The target is a ChbG/HpnK family deacetylase from Deinococcus. Its site consists of a strand and the loop that follows it, flanked by helices, and mixes nonpolar side chains with polar groups.

Target sequence: MTRLAPPAPSPNPALPALGFSPTDRVVIFHADDLGMTEATVSAYRDLMEVGLLSSASVMLPCAWSPAAVQAARDVPGSDVGVHLTLTSEWDACRWRPLLTPEDPRLVDGAGFFHRRVEDARQADPGTVGRELRAQVDAALAWGLDVTHLDAHMGAAADPRYVREVVELATTRGIPLLYPRFPAAGWQAVGLDAGQAAQAEGLGQVLEQRGFPLVDHLRMLPLDQGGDHAALTLAWLRDLPAGITHFILHPARDTPELRAVASDWAGRVANYEAFRRPELRRAVEGLGVQVIGYGPLRDLLRRKLGGAA

The starting design is a helical minibinder of 70 residues: MTLREALDKFLSGELSNEEIIFILKEKLEEAIRETGDEDDPDVMLIRAMYRSKKEGSLYFYIYAKMYLSR

Folding the sequences together gives this model.
């Protein structure tokens, strides 16, 4: 019953490599689900203009992914990765794999990705790996300067698929969203002791290979409205040193969004908070350092390229 | 039992899903009464834990870890 202490001060090697001190509080304000609806794309354009949002990731299987890639190419300072997608969670707006899967367990009876993560995770790793590579390669082929990989609803982050994802990231020189948690931190996110030890060990291997990792995760509420600007400031005051991946799911309030996503109010509250220039100024006043994934990708590529 | 103690017990396997959901509901109601503000940042975090756990969402673990890191 002892409360687990914060991770032992094992300085994040990415901090000095990026020019930060061990005590700096570095934040990536990240928009998930780019391309899921038009409202995500228009929100991305608005929020990047304000300048507090610093990164996003696109769902290649979704209908608005071409518009998302175009927005990333149009907007100066864009920092967009691939939101690796194995689920299609909504009733009225469904998406499919890019490839016809060899293992039919990747899809439901109508050929859509499964709604639920546990069903999506029944497919064999080879089939999943081919699909995820296709998503990344489609983004690259469309001219997206991919800065990182993360996972929609965490589905691709399953231990069964981790080898495929790491290989994809390594061969393309693209960093992964991967927390530097000790085993106790992994247990806190639901892994058993053995799984937590394996996840900690993989993080150590990834760092040894040159992958820059994040220290902390934060997420604004997805299922409730309210003043998310005040909430953001409150949660940043307690931010520990290190690199924090701070999750949002921003979208504009549109009839399409409301029809697709039952959690639309939280998405809109994320958007309304991050469109306020006064929030950006208040965050600057806290002394946190805001970055995207581009600098992390540069670090990875130097280490991988240096090995050549 | 404090919410911190309950979350620690749940994550160690000493509490069931049903038990932590009940405790979260009680603590949410208590936090609303104490602050008088449903939009208080602490209230909103507890509500996020409660709702995500009720729905079986893995986002619960992100919110729980955020709470415990304070």
């Amino acid at each position: 019953m002892t409360r687990l202490a914060p991770p032992a001060p094992s300085p994040n090697p990415a901090l000095p490599a990026l020019g930060f001190s061990p005590t700096d509080r570095v934040v990536i304000f990240h928009a998930d689900d780019l391309g899921m609806t038009e409202a995500t794309v228009s929100a991305y354009r608005d929020l990047m203009e304000v300048g507090l949002l610093s990164s996003a990731s696109v769902m290649l299987p979704c209908a608005w992914s071409p518009a998302a890639v175009q927005a990333a190419r149009d907007v100066p300072g864009s920092d967009v990765g691939v939101h690796l997608t194995l689920t299609s969670e909504w009733d009225a707006c469904r998406w499919r794999p890019l490839l016809t899967p060899e293992d039919p367990r990747l899809v439901d009876g109508a050929g859509f990705f499964h709604r639920r993560v546990e069903d999506a995770r029944q497919a064999d790793p080879g089939t999943v790996g081919r699909e995820l590579r296709a998503q990344v390669d489609a983004a690259l082929a469309w001219g997206l300067d991919v800065t990182h990989l993360d996972a929609h609803m965490g589905a691709a982050a399953d231990p069964r698929y981790v080898r495929e994802v790491v290989e994809l990231a390594t061969t393309r020189g693209i960093p992964l969203l991967y927390p530097r948690f000790p085993a106790a931190g992994w247990q806190a996110v639901g892994l058993d002791a053995g799984q937590a030890a394996q996840a900690e060990g993989l993080g150590q291997v990834l760092e040894q290979r040159g992958f820059p990792l994040v220290d902390h995760l934060r997420m604004l509420p997805l299922d409730q409205g309210g003043d998310h600007a005040a909430l953001t400031l409150a949660w940043l005051r307690d931010l520990p040193a290190g690199i924090t991946h701070f999750i949002l799911h921003p979208a504009r309030d549109t009839p399409e969004l409301r029809a697709v996503a039952s959690d639309w109010a939280g998405r809109v509250a994320n958007y309304e908070a991050f469109r306020r220039p006064e929030l950006r100024r208040a965050v600057e006043g806290l002394g946190v350092q805001v970055i995207g994934y581009g600098p992390l990708r540069d670090l990875l590529r130097r280490k991988l390229g240096g090995a050549a | 039992m404090t919410l911190r103690e309950a979350l620690d017990k749940f994550l160690s396997g000493e509490l069931s899903n049903e038990e932590i959901i009940f405790i979260l509901k009680e603590k949410l109601e208590e936090a609303i009464r104490e602050t008088g503000d449903e939009d208080d940042p602490d209230v909103m975090l507890i509500r996020a834990m409660y709702r995500s756990k009720k729905e079986g969402s893995l986002y619960f673990y992100i919110y729980a870890k955020m709470y415990l890191s304070r």

All structures and binding outcomes described here are computed predictions, not measurements.

At the start, binder helix 3 lies against target Asp223, Gln224, Leu231, Ala234 and Trp235. Helix 4 follows the target from Arg218 to Leu222 and also reaches Phe181, Val189 and Gly190. Helix 1 touches target Arg3 and Ala188. Each variant is made from, and compared with, the best design so far, called the current lead.

## Variant 1: A48Q

With A48Q, predicted affinity for the target falls sharply. Binder Ala48, in helix 3, only grazes target Gln224. Glutamine packs against target Pro221 and Gln224 and hydrogen-bonds to Asp223, while binder Arg51 and Tyr63 lose packing on that same loop. The larger side chain may crowd a closely fitting region, at a cost its new contacts cannot repay. The starting design remains the lead.

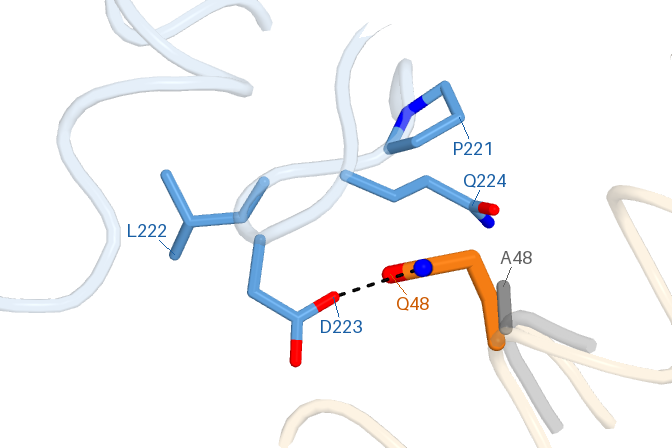
A48Q, with the old side chain in gray, the new one in orange, and target Pro221 to Gln224 in blue. In every panel, a dashed line is a polar contact in that particular model; the text goes by what most predictions agree on, which may be fewer bonds.

## Variant 2: M66Q

M66Q appears inconsequential for predicted binding. Binder Met66, in helix 4, rests against target Arg218 and Trp235, and glutamine keeps both contacts. A neutral polar side chain of similar length can apparently stand in for methionine here. The lead keeps Met66.

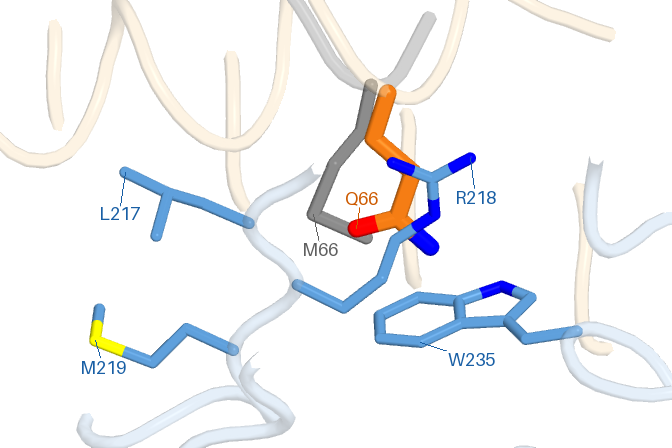
M66Q beside target Leu217, Arg218, Met219 and Trp235.

## Variant 3: R70Y

R70Y against the current lead is a tie in modelled binding. The binder's terminal Arg70 hardly reaches target Arg3, whereas tyrosine hydrogen-bonds to target Arg218. A bond at a chain end may be worth little, since it restrains a mobile residue and competes with water. The substitution is not kept.

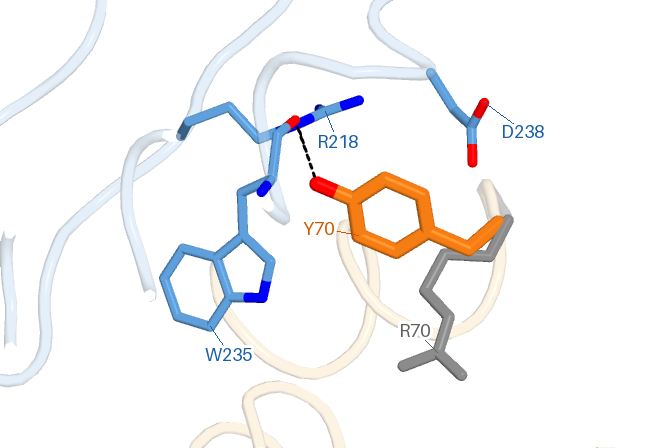
R70Y with target Arg218, Trp235 and Asp238.

## Variant 4: Y61G

With Y61G, affinity is predicted to increase. Binder Tyr61, in helix 4, packs against target Val189 and Gly190, while glycine merely brushes Ala188 and Val189. One helical turn away, binder Lys65 gains packing on target Gly185 and Ala188, although binder Tyr63 loses its hydrogen bond to the backbone of target Leu220.

Glycine usually destabilizes a helix, but removing the bulky ring may let this one settle better against the target. This variant becomes the current lead.

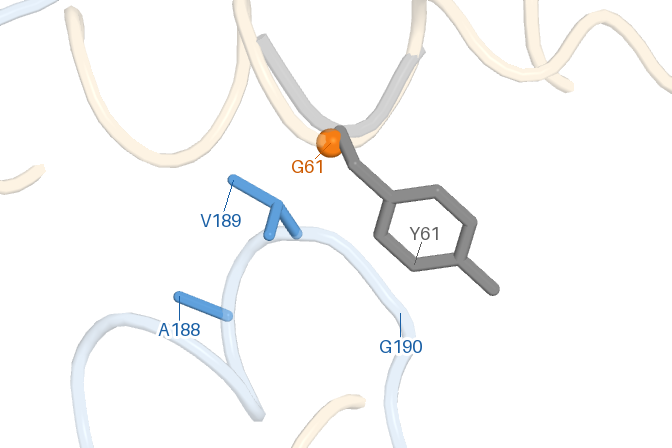
Y61G beside target Ala188, Val189 and Gly190.

## Variant 5: E5H and G61K

Together, E5H and G61K appear detrimental to predicted binding. Binder position 5, in helix 1, has no lasting target contact before or after. Lys61 lies against target Val189, and binder Ser69 loses a hydrogen bond to target Arg218. The result fits the idea that bulk at position 61 gets in the way, though His5 could also contribute. Neither substitution is kept.

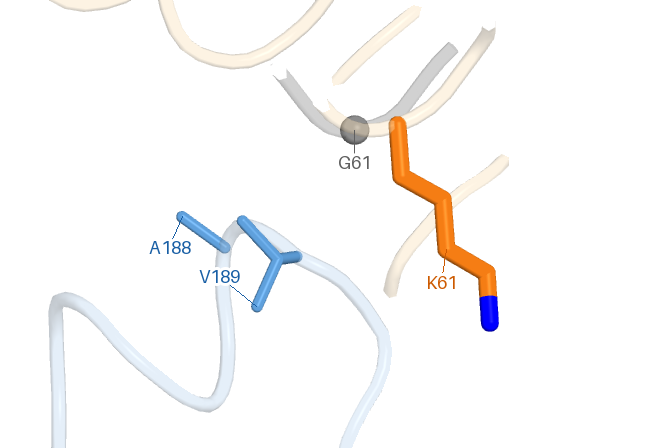
G61K beside target Ala188 and Val189.

## Variant 6: M44N and R47I

Comparing M44N plus R47I with the current lead gives the lead a large advantage in predicted binding. In the lead, both helix 3 residues pack against target Gln224 and hydrogen-bond to it, Met44 through its backbone. Met44 also covers target Leu231.

The variant cannot be placed reliably on the target, so its contacts are unknown. Asparagine offers less nonpolar surface, and isoleucine's side chain cannot hydrogen-bond, so either change could be responsible. Both are discarded.

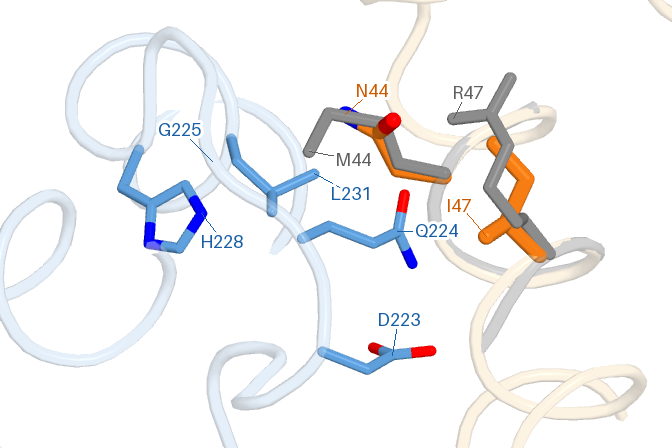
M44N and R47I, superimposed on the earlier design's pose, with target Asp223, Gln224, Gly225, His228 and Leu231.

## Variant 7: K65R

With K65R, affinity is expected to stay about the same. Binder Lys65 lies across target Phe181, Gly185 and Ala188. Arginine preserves the positive charge but retains only the Gly185 contact, which suggests that the exact packing here is not critical. Lys65 stays in the lead.

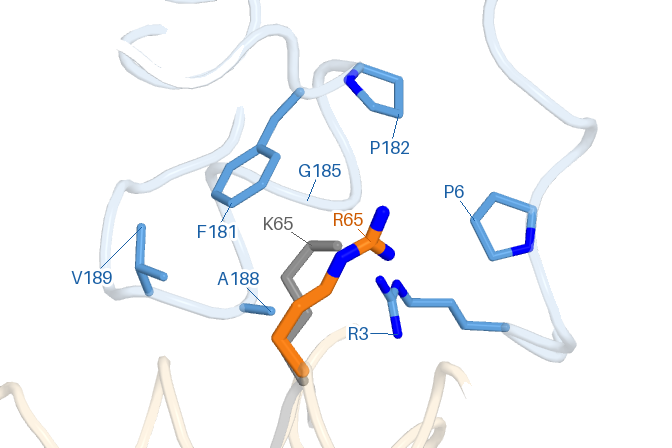
K65R with target residues including Phe181, Gly185, Ala188 and Val189.

## Variant 8: R47Q and M66E

R47Q with M66E appears strongly detrimental to modelled binding. Binder Gln47 keeps the hydrogen bond and packing that arginine makes with target Gln224, although binder Met44 stops packing there. Glu66, like methionine, touches target Arg218 and Trp235, and it adds a salt bridge to Arg218.

These contacts do not readily explain the drop. Stripping water from glutamate may be costly, or the more negative binder may suit the region around target Asp223 poorly. The two effects cannot be separated, and the lead is unchanged.

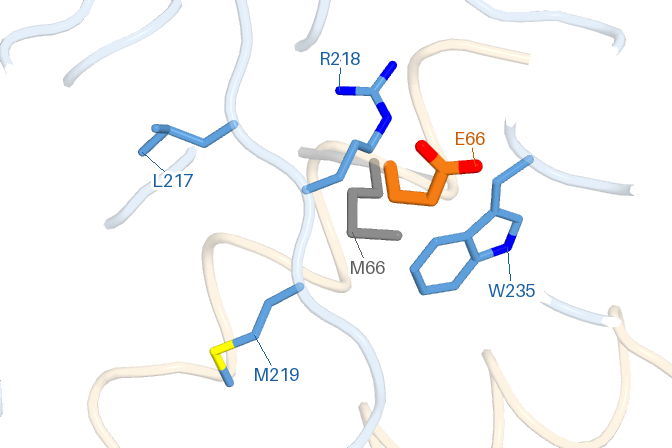
M66E beside target Leu217, Arg218, Met219 and Trp235.

## Variant 9: L11I and R51Y

Set against the current lead, L11I plus R51Y has the advantage in predicted binding. In binder helix 1, Ile11 keeps leucine's contact with target Ala188 and adds Gln187. In helix 3, Tyr51 still packs against target Asp223 but gives up arginine's hydrogen bond to its backbone.

Elsewhere, binder Leu58 meets target Val117, and binder Tyr63 regains its contacts with target Pro221 and the Leu220 backbone. The branched side chain and flat ring may improve the overall fit, but neither can be credited alone. Both join Y61G in the new lead.

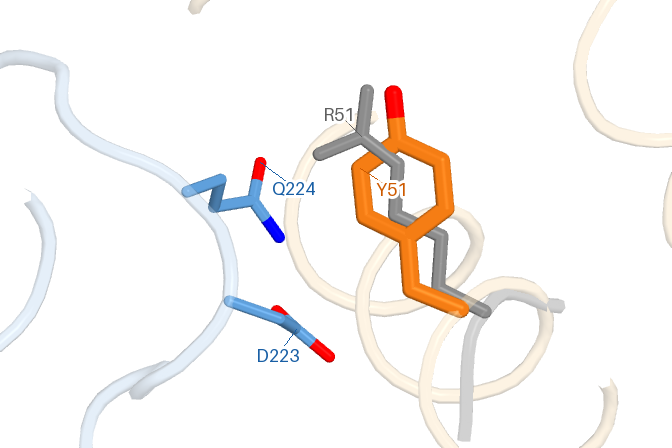
R51Y beside target Asp223 and Gln224.

## Variant 10: L58P

With L58P, computed affinity stays roughly level. Binder position 58 trades packing on target Val117 for Met153, which binder Tyr59 now also touches. Proline often disrupts helices, but may be tolerated here because it sits near the beginning of helix 4, where it displaces little hydrogen bonding. The lead retains Leu58.

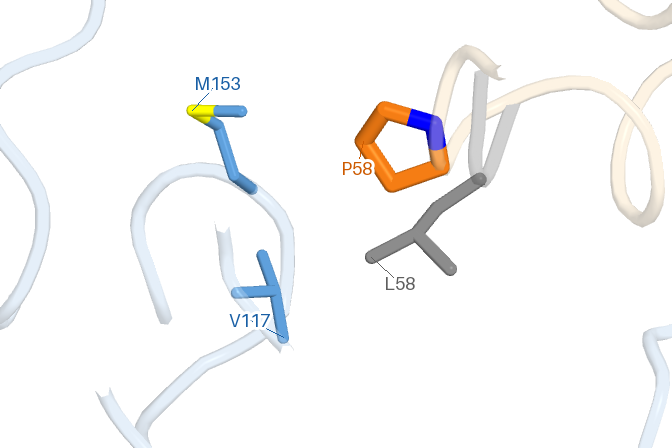
L58P with target Val117 and Met153.

## Variant 11: M44V and A48Q

M44V with A48Q appears to weaken predicted binding. Binder Val44 keeps the contact with target Leu231 and adds Trp235, but lacks methionine's packing and backbone hydrogen bond with Gln224. Where binder Ala48 only skims the target loop, Gln48 again presses on Pro221 and bonds to Asp223. Since A48Q is harmful alone in the starting design, valine need not be at fault. Neither is carried forward.

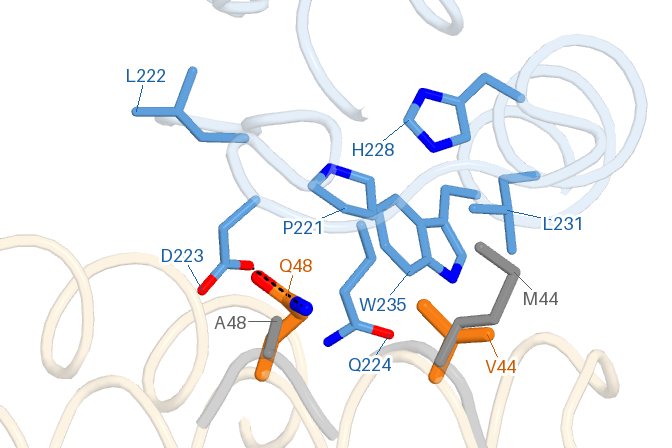
M44V and A48Q with target Pro221 to Gln224, His228, Leu231 and Trp235.

## Variant 12: A64T

A64T and the current lead come out about even in predicted binding. At this position in binder helix 4, alanine and threonine both make only glancing contact with target Ala188, so there seems to be room for either. Binder Tyr63 loses its packing on target Pro221 without evident cost. The lead keeps Ala64.

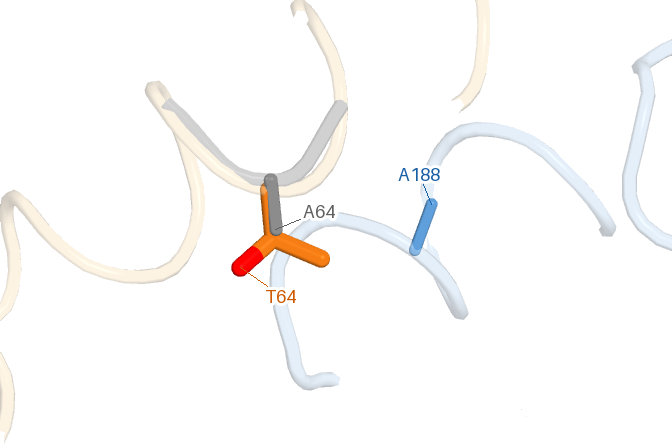
A64T beside target Ala188.

## Variant 13: A48Q and A64T

With A48Q and A64T together, predicted affinity drops steeply. Binder Gln48 again replaces alanine's light touch with packing on target Pro221 and a hydrogen bond to Asp223, while Thr64 scarcely meets target Ala188. Binder Met44 loses its backbone hydrogen bond to target Gln224. Because A64T alone is neutral in this lead, Gln48 is the likely cause, perhaps by wedging helix 3 against the loop. The lead stands.

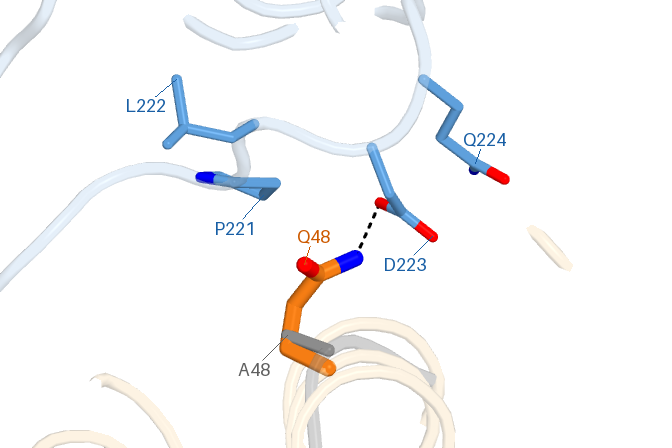
A48Q beside target Pro221, Leu222, Asp223 and Gln224.

## Variant 14: D8E

D8E appears to make little difference to modelled binding. Binder Asp8, in helix 1, has no persistent target contact in the lead, whereas the longer glutamate forms a salt bridge with target Arg3. Such a peripheral ion pair probably gains little over leaving both charges in water. The substitution is not kept.

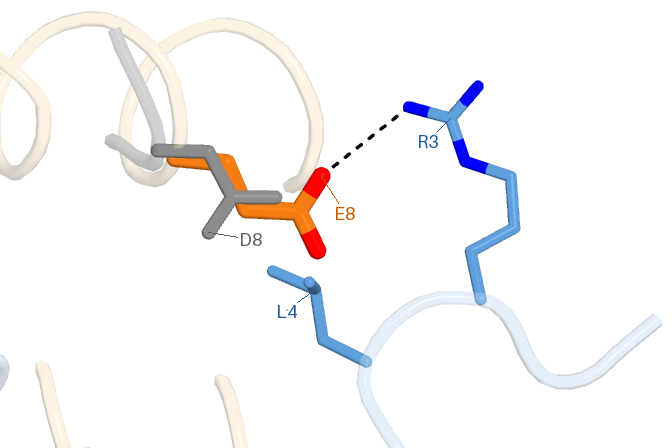
D8E with target Arg3 and Leu4.

## What the target wants from a binder

The best design overall is variant 9, which carries L11I, R51Y and Y61G. It is predicted to bind far better than the starting design, and its interface is modelled with confidence.

Final sequence: MTLREALDKFISGELSNEEIIFILKEKLEEAIRETGDEDDPDVMLIRAMYYSKKEGSLYFGIYAKMYLSR

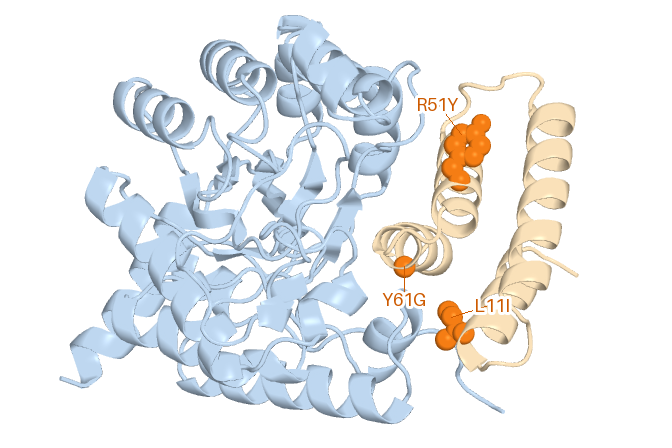
The final complex, with the target in pale blue, the binder in pale orange, and side chains that differ from the start as orange spheres.

The predictions favor an interface carried by binder helices 3 and 4. In helix 3, nonpolar Pro41, Met44 and Leu45 cover target Leu231, Ala234 and Trp235, while Arg47 and the Met44 backbone hydrogen-bond to target Gln224. In helix 4, aromatic Tyr59 and Tyr63 and aliphatic Ile62 gather around target Met219, and Tyr63 bonds to the target backbone at Leu220. Of these binder positions, only 44 and 47 are varied, always alongside another substitution, so their individual needs remain uncertain.

Around this core, the predictions favor small residues at binder positions 48 and 61, and Ile11 together with Tyr51. Position 66 accepts uncharged methionine or glutamine, position 65 accepts lysine or arginine, and positions 8, 58, 64 and 70 tolerate the alternatives tried.

They disfavor glutamine at 48, bulk at 61, and the pairs M44N with R47I and R47Q with M66E. An added hydrogen bond or salt bridge is no assurance of better predicted binding here, where leaving room for the helices to fit seems to matter more.